# Fitting a nanobody to toxin RelG

This site on RelG, a toxin from Actinomycetes, posed a mixed chemical problem. A largely polar N-terminal loop ran into a strand, and the neighboring helices mingled hydrophobic side chains with charged ones. A binder had to cover the greasy surface without leaving buried polar groups unpartnered.

Target sequence: MTSNEPYQVRFQSAARRAISQRLPESVAAAVLEFCAGTLAANPYRVGRCLFGPLTGCHGARRGTYRIIYRIEENTHTVHVLDVDHRADIYRSS

Starting nanobody: QVQLVESGGGLVQAGGSLRLSCAASGFTLSNAITHWYRQAPGKEREWVAAIGSSGSFIHYADSVKGRFTISRDNAKNTVYLQMNSLKPEDTAVYYCNVLKFTIRRLGEDYWGQGTQVTVSS

Predicted starting complex, target first:
């Protein structure tokens, strides 16, 4: 009946800190645009299931950053858990 | 102060058309998902249509697909719902909802007061 309804989007503490403090402002704005757009529209399509310690989560690429999220179907909600550098191996290892 | 104001409701004969407006003040419709919901007396609120940030998506409930069109005018900071081929079953109070994201505030829901749509046989 409401299968096309976009997901609600919520941000966990690590994602909130990344958006408000760590990320360059232009990147933070792009992340929010993605969250208010294609992520909310179809979170299964815009990212991939993750494995290992992140089992149950998804990752979506946005330039040099990766948005980590979990889909909660019971509440029709995407929980954005973190935003990290997908190519930041040499900086954060 | 943030406000959403719906307008354009009224009484119309079956088969007729109405255009609803949702005008935002105190914030812009960027980085936001705008929804239309409706609620008939004694029924649960029903999602009708949504438009994503920057034209990223437009989605409709199955019951209104092909008859209703959601659109945005960024210059007027307004979202519209064009309702064609109206049926008595479309009778409801229509509500605008905006889920807004800013760097300071991540996910705030804003609701309008609602506008009555009545479709007579």

All structures and binding effects described here were computed, and none should be taken as an experimental finding. Numbering is sequential along each chain rather than by an antibody scheme.

Initially, the nanobody's framework and CDR2 met target Asn4, Glu5 and Pro6, CDR2 also touched the helix around target Glu33 and Ala36, and CDR3 lay over target Val9, Phe11 and Leu32. Every substitution was in the nanobody, and each mutant was compared with the parent sequence, the best design up to that point.

## p.Lys100Leu + p.Phe101Tyr

This mutant was predicted to associate with RelG more readily than the parent sequence. In CDR3, Tyr101 kept the phenylalanine's packing against target Val9, Phe11 and Ala36, left Leu32, and added a hydrogen bond to the Val9 backbone. Position 100 made no lasting contact as either residue. The new bond was a plausible, though not isolated, cause, and both substitutions were carried forward.

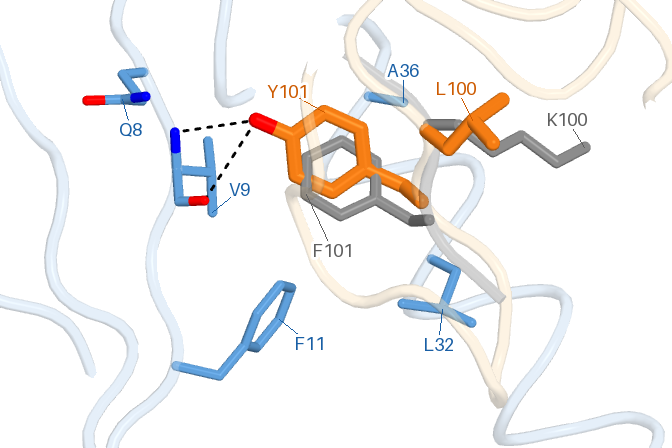
The p.Lys100Leu + p.Phe101Tyr substitutions, with old side chains gray, new ones orange, and target residues including Val9, Phe11 and Ala36 blue. Here and below, any dashes link polar atoms that lie close in one sampled model; a bond that most other predictions lack is treated as absent in the text.

## p.Gly107Leu + p.Asp109Asn

Of the parent sequence and this mutant, the better predicted binder was the mutant. Gly107 had offered a backbone hydrogen bond to target Arg10; Leu107 instead settled against Val9, Phe11, Leu32 and Ala36, probably burying more hydrophobic surface. Position 109 stayed off the target. The pose shifted: framework Tyr37 released target Glu5, while Ser53 and Tyr101 now hydrogen-bonded to target Glu33. This became the parent sequence.

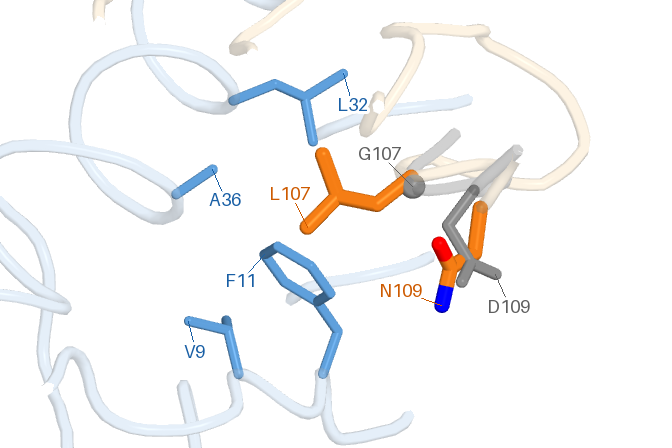
p.Gly107Leu + p.Asp109Asn near target Val9, Phe11, Leu32 and Ala36, with the old binder laid onto the new pose.

## p.Ser53Thr + p.Tyr101Val

Adding this pair was predicted to make binding much weaker. Thr53 in CDR2 still hydrogen-bonded to target Glu33, but without the serine's backbone bond. Val101 touched only target Leu32, whereas the tyrosine had also packed against and bonded to Glu33. Both substitutions thus appeared to loosen the hold on the same glutamate.

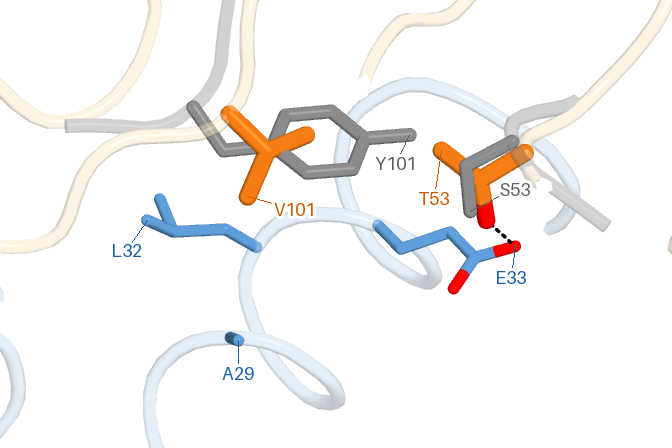
p.Ser53Thr + p.Tyr101Val beside target Ala29, Leu32 and Glu33.

## p.Ile33Val + p.Tyr101Phe

The mutant was expected to associate far less readily than the parent sequence. Val33 in CDR1 rested on target Ala36, as isoleucine had. Phe101 preserved the packing on target Leu32 and Glu33 but had no hydroxyl to offer the carboxylate. That loss was the likelier cause, although binder Ser54 gained a bond to Glu33.

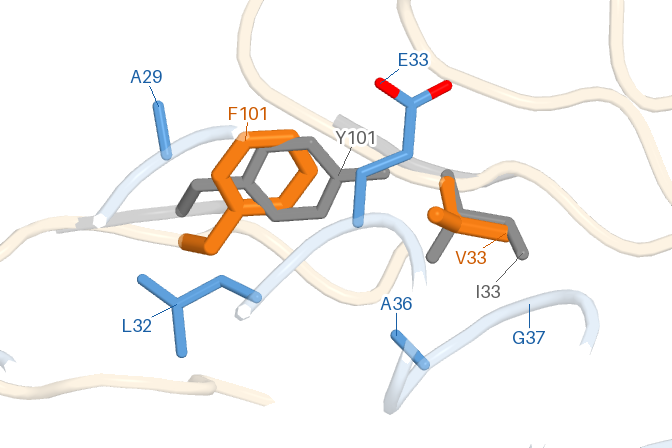
p.Ile33Val + p.Tyr101Phe with target Leu32, Glu33 and Ala36.

## p.Tyr101Glu + p.Thr102Ile

Between this mutant and the parent sequence, the prediction strongly favored the parent. No reliable complex emerged, so the new contacts could not be read. Thr102 had only grazed target Leu32, whereas Tyr101 had bonded to Glu33; a glutamate there would presumably repel its former partner.

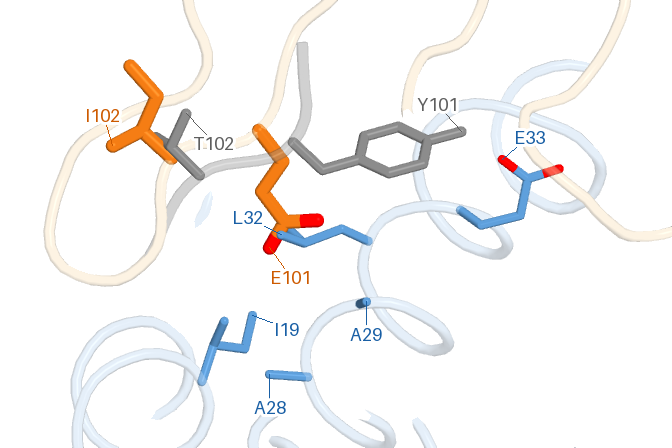
p.Tyr101Glu + p.Thr102Ile laid onto the earlier pose, near target Leu32 and Glu33.

## p.Gly52Ser + p.Phe57Ser

These CDR2 substitutions greatly weakened the modelled binding. Phe57 had covered target Gly37, Thr38 and Ala41, small residues that let a ring lie close, while Ser57 scarcely reached Thr38. Ser52 lost the glycine's faint contact with target Glu33, and binder Ser53 and His59 lost hydrogen bonds. The loop seemed to have lost its footing.

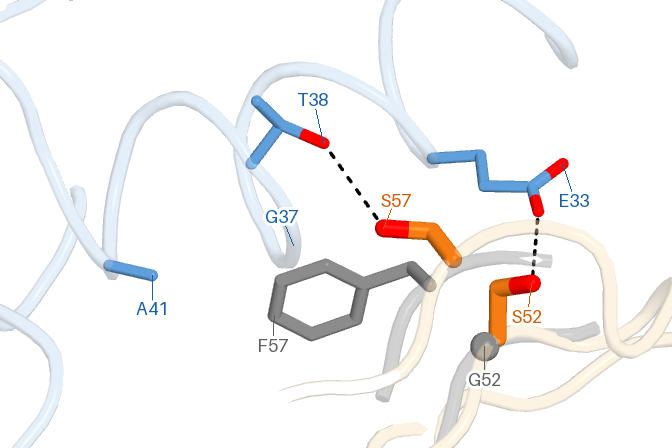
p.Gly52Ser + p.Phe57Ser facing target Glu33, Gly37, Thr38 and Ala41.

## p.Phe57Thr + p.His59Lys

This mutant was predicted to engage RelG far less readily than the parent sequence. Thr57 held none of the ring's contacts. His59, also in CDR2, had bonded to the target's Asn4 backbone and packed on Asn4, Pro6 and Ala41; Lys59 retained only Ala41. Neither replacement seemed able to stand in for a flat ring.

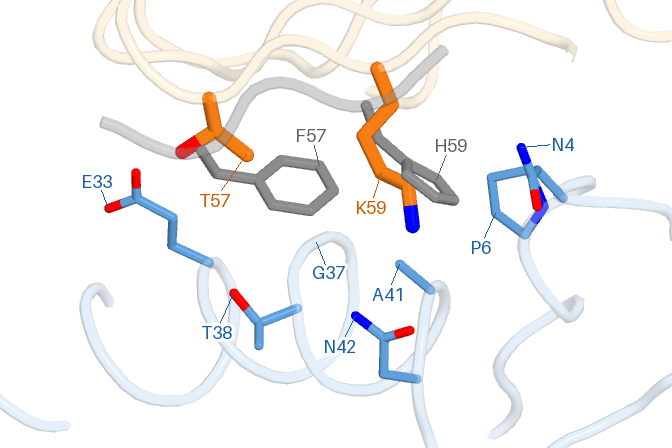
p.Phe57Thr + p.His59Lys with target Asn4, Pro6, Gly37, Thr38 and Ala41.

## p.Gly52Ser + p.Phe57Tyr

Of the two, parent sequence and mutant, the better predicted binder was the parent. Tyr57 stayed on target Gly37 and Ala41 but left Thr38. Ser52, like glycine, only brushed target Glu33, and Ser53 lost its backbone bond there. The setback was smaller than with p.Gly52Ser + p.Phe57Ser, which differed only at position 57, supporting the value of a ring.

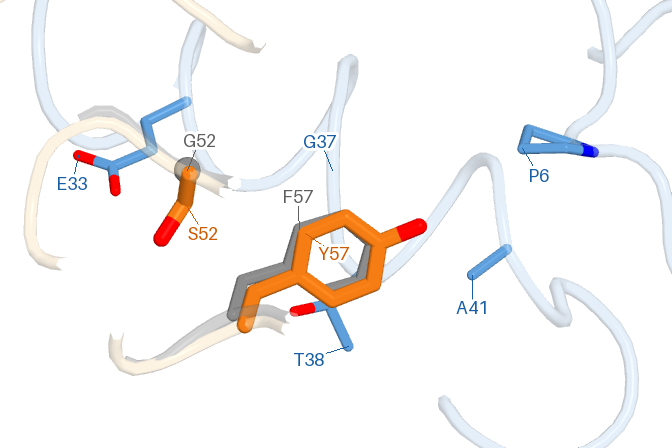
p.Gly52Ser + p.Phe57Tyr near target Glu33, Gly37, Thr38 and Ala41.

## p.Phe57Tyr + p.Tyr101His + p.Leu107Ile

Adding these was expected to weaken binding considerably. Tyr57 kept the ring's packing and gained a bond to the target's Gly37 backbone. However, His101 packed on target Glu33 without bonding to it, Ile107 missed target Leu32, and binder His59 and Asp62 lost their bonds to target Asn4. These scattered losses apparently outweighed the gain.

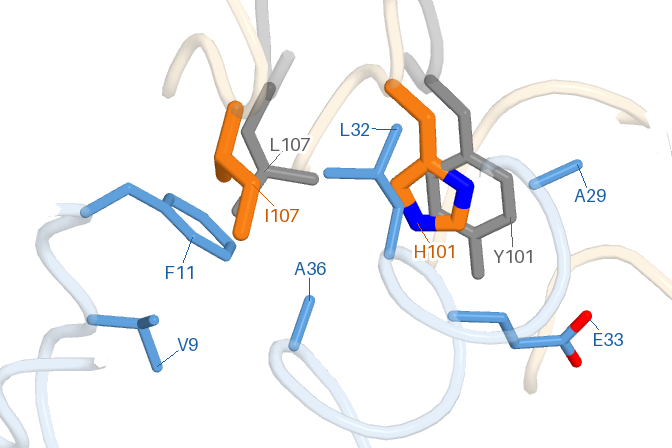
p.Tyr101His and p.Leu107Ile among target Val9, Phe11, Leu32, Glu33 and Ala36.

## p.Ser54Thr + p.Ile103Asp

The mutant associated far less readily than the parent sequence in the prediction. Position 54 in CDR2 skimmed target Glu33 as either residue. Ile103 in CDR3 had packed on target Ser20, which Asp103 hardly touched. So small a change in contacts explained little, though a carboxylate near target Ile19 and Glu25 may have been unwelcome.

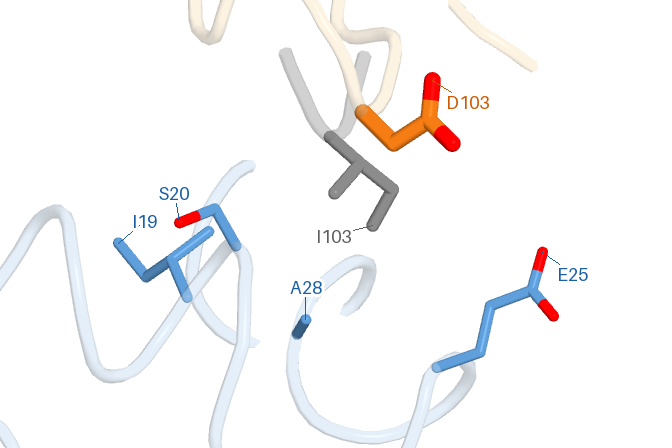
p.Ile103Asp beside target Ile19, Ser20, Glu25 and Ala28.

## p.Phe57Ser + p.Ile103Thr

Here the better predicted binder was the parent sequence, by a wide margin. The mutant could not be placed on RelG with confidence. Small polar residues had replaced both the ring over target Gly37, Thr38 and Ala41 and the hydrophobic contact with target Ser20, and either loss could have contributed.

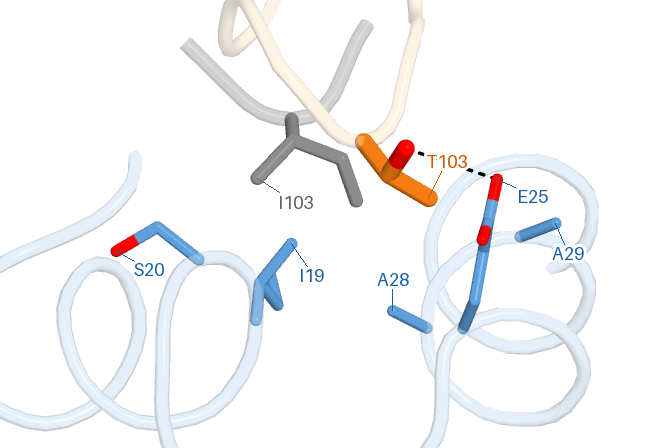
p.Ile103Thr with target Ile19, Ser20, Glu25 and Ala28.

## p.Gly52Leu + p.Tyr101Phe

Introducing this pair was predicted to make binding weaker. Leu52 packed against target Glu33, which glycine had barely met, and Phe101 extended its packing to target Ala36. Yet neither Ser53 nor residue 101 now hydrogen-bonded to Glu33. Extra hydrophobic contact and a new bond from Ser54 were apparently an inadequate exchange.

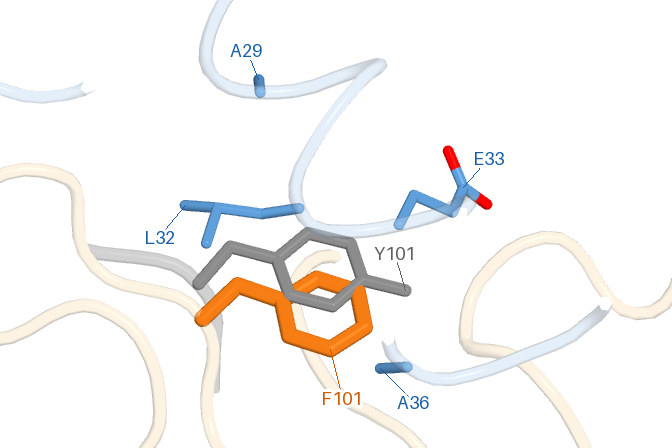
p.Tyr101Phe against target Leu32, Glu33 and Ala36.

## p.Leu106Arg + p.Leu107Val

This mutant was modelled as associating much less readily than the parent sequence. Leu106 in CDR3 had lain against target Phe11, Arg16 and Ile19; Arg106 found no stable contact, perhaps repelled by Arg16. The shorter Val107 only skimmed target Val9 and Phe11. The pose shifted, and renewed contacts with target Glu5 and Pro6 evidently did not compensate.

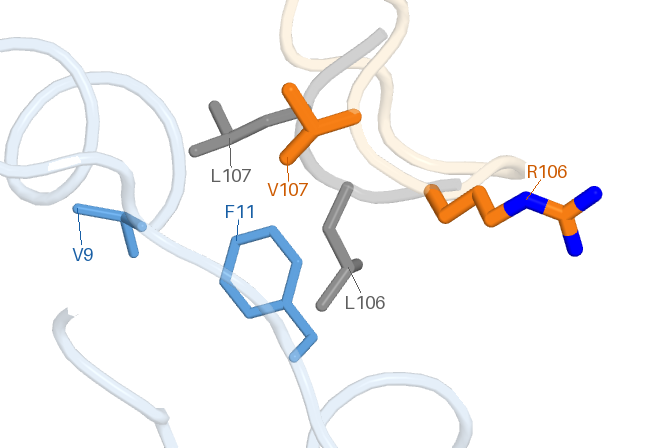
p.Leu106Arg + p.Leu107Val near target Val9 and Phe11, with the old binder laid onto the new pose.

## p.Gly52Ile + p.Leu106Ile

Of this mutant and the parent sequence, the parent was the better predicted binder. Ile52 packed on target Glu33, whose hydrogen bonds passed from binder Ser53 to Ser54 and Ser56. Ile106 kept target Phe11 but exchanged Arg16 and Ile19 for Leu32. Either crowding in CDR2 or the altered branching in CDR3 could have been responsible.

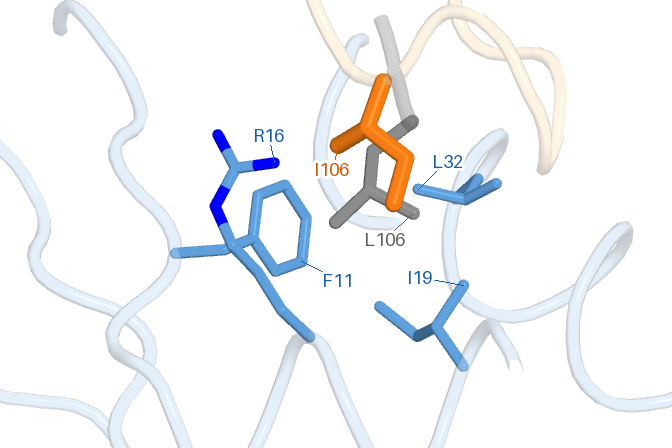
p.Leu106Ile among target Phe11, Arg16, Ile19 and Leu32.

## p.Gly52Asp + p.Ile103Val + p.Leu106Ile

Together these were expected to make binding far weaker, and no dependable pose was found. Asp52 would have brought negative charge close to target Glu33, while the CDR3 substitutions reshaped side chains that had met target Ser20, Phe11, Arg16 and Ile19. Repulsion was a reasonable but unconfirmed explanation.

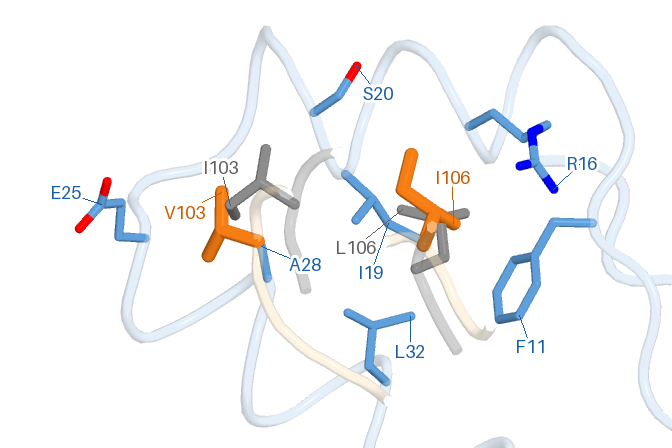
p.Ile103Val and p.Leu106Ile with target Phe11, Arg16, Ile19 and Ser20.

## p.Ile33Val + p.Leu99Asn + p.Arg105Tyr

This mutant was predicted to associate more readily than the parent sequence. Leu99 in CDR3 had hardly touched target Ala36, whereas Asn99 hydrogen-bonded to target Gln8. Val33 met target Pro6 as well as Ala36. Tyr105 made no steady contact, but removed a positive charge that had grazed target Arg16.

The pose shifted, restoring the bonds from Tyr37 to target Glu5 and from Tyr101 to the target's Val9 backbone, while Leu107 moved onto target Gln8 and Arg10. No single substitution could be credited, and all three entered the parent sequence.

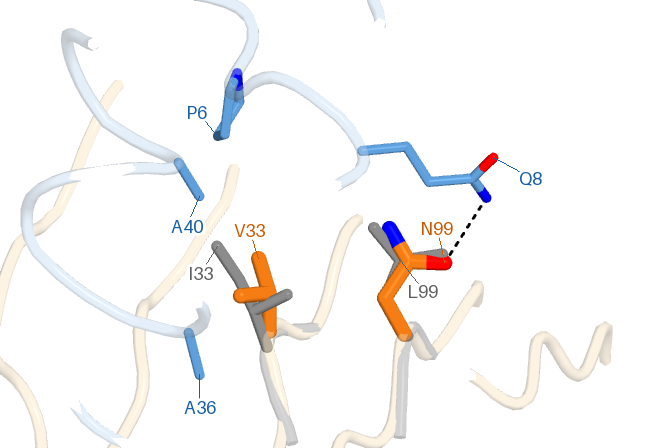
p.Ile33Val and p.Leu99Asn near target Pro6, Gln8 and Ala36, with the old binder laid onto the new pose.

## p.Val33Ser + p.Ser53Arg + p.Leu106Ile

Of the two sequences, the parent was by far the better predicted binder. Arg53 formed a salt bridge with target Glu33 but gave up the serine's backbone bond to Ala36. Ser33 lost target Pro6 and Ala36, Ile106 lost target Ile19, and Tyr101 released the target's Val9 backbone. The salt bridge seemingly could not repay these losses.

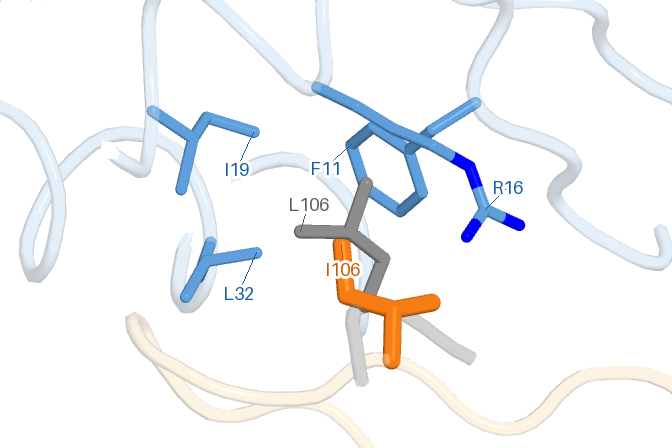
p.Leu106Ile beside target Phe11, Arg16 and Ile19.

## p.Gly52Ser + p.Tyr101Ser

Adding this pair was predicted to weaken binding greatly, and left no trustworthy pose. Gly52 had only brushed target Ala36, but Tyr101 had bonded to the target's Val9 backbone while packing on Val9, Phe11, Leu32 and Ala36. Serine kept a hydroxyl, yet presumably lacked the reach and bulk for either job.

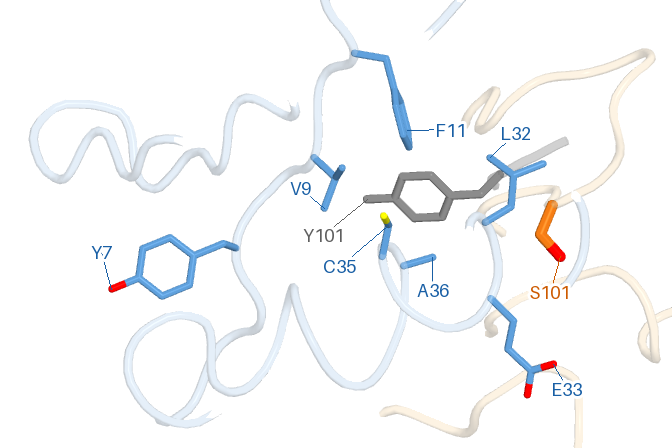
p.Tyr101Ser with target Val9, Phe11, Leu32 and Ala36.

## The resulting nanobody and what RelG favored

The best design carried p.Ile33Val + p.Leu99Asn + p.Lys100Leu + p.Phe101Tyr + p.Arg105Tyr + p.Gly107Leu + p.Asp109Asn. It was predicted to bind far better than the starting nanobody, through a confidently modelled interface.

Final sequence: QVQLVESGGGLVQAGGSLRLSCAASGFTLSNAVTHWYRQAPGKEREWVAAIGSSGSFIHYADSVKGRFTISRDNAKNTVYLQMNSLKPEDTAVYYCNVNLYTIRYLLENYWGQGTQVTVSS

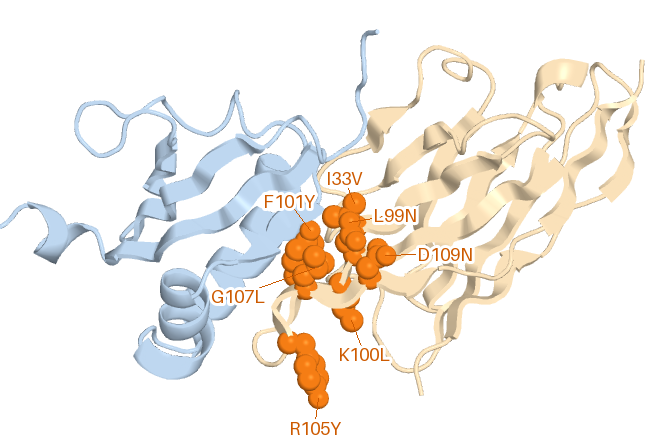
The whole final complex, with RelG pale blue, the nanobody pale orange, and side chains that differ from the start as orange spheres.

The predictions favored hydrophobic cover from CDR3 over target Phe11, Ile19 and Leu32, supplied by Tyr101, Ile103 and Leu106, with Leu107 alongside. Tyrosine suited position 101 in both poses, probably because it combined a ring with a hydroxyl able to reach either target Glu33 or the Val9 backbone. Asn99 offered a polar partner for target Gln8.

Elsewhere, the preferred designs kept an aromatic ring at binder position 57 over target Gly37 and Ala41, an aliphatic residue at 33 against target Ala36, and a compact Gly52 and Ser53. Binder Tyr37, Trp47 and His59 held the target's N-terminal loop.

Because substitutions always came in groups, the warnings remained inferences. The predictions disfavored replacing Gly52, putting small polar residues at binder positions 33, 57, 101 or 103, and placing like charges near target Glu33 or Arg16. They also argued against accepting a new hydrogen bond or salt bridge at the expense of established contacts.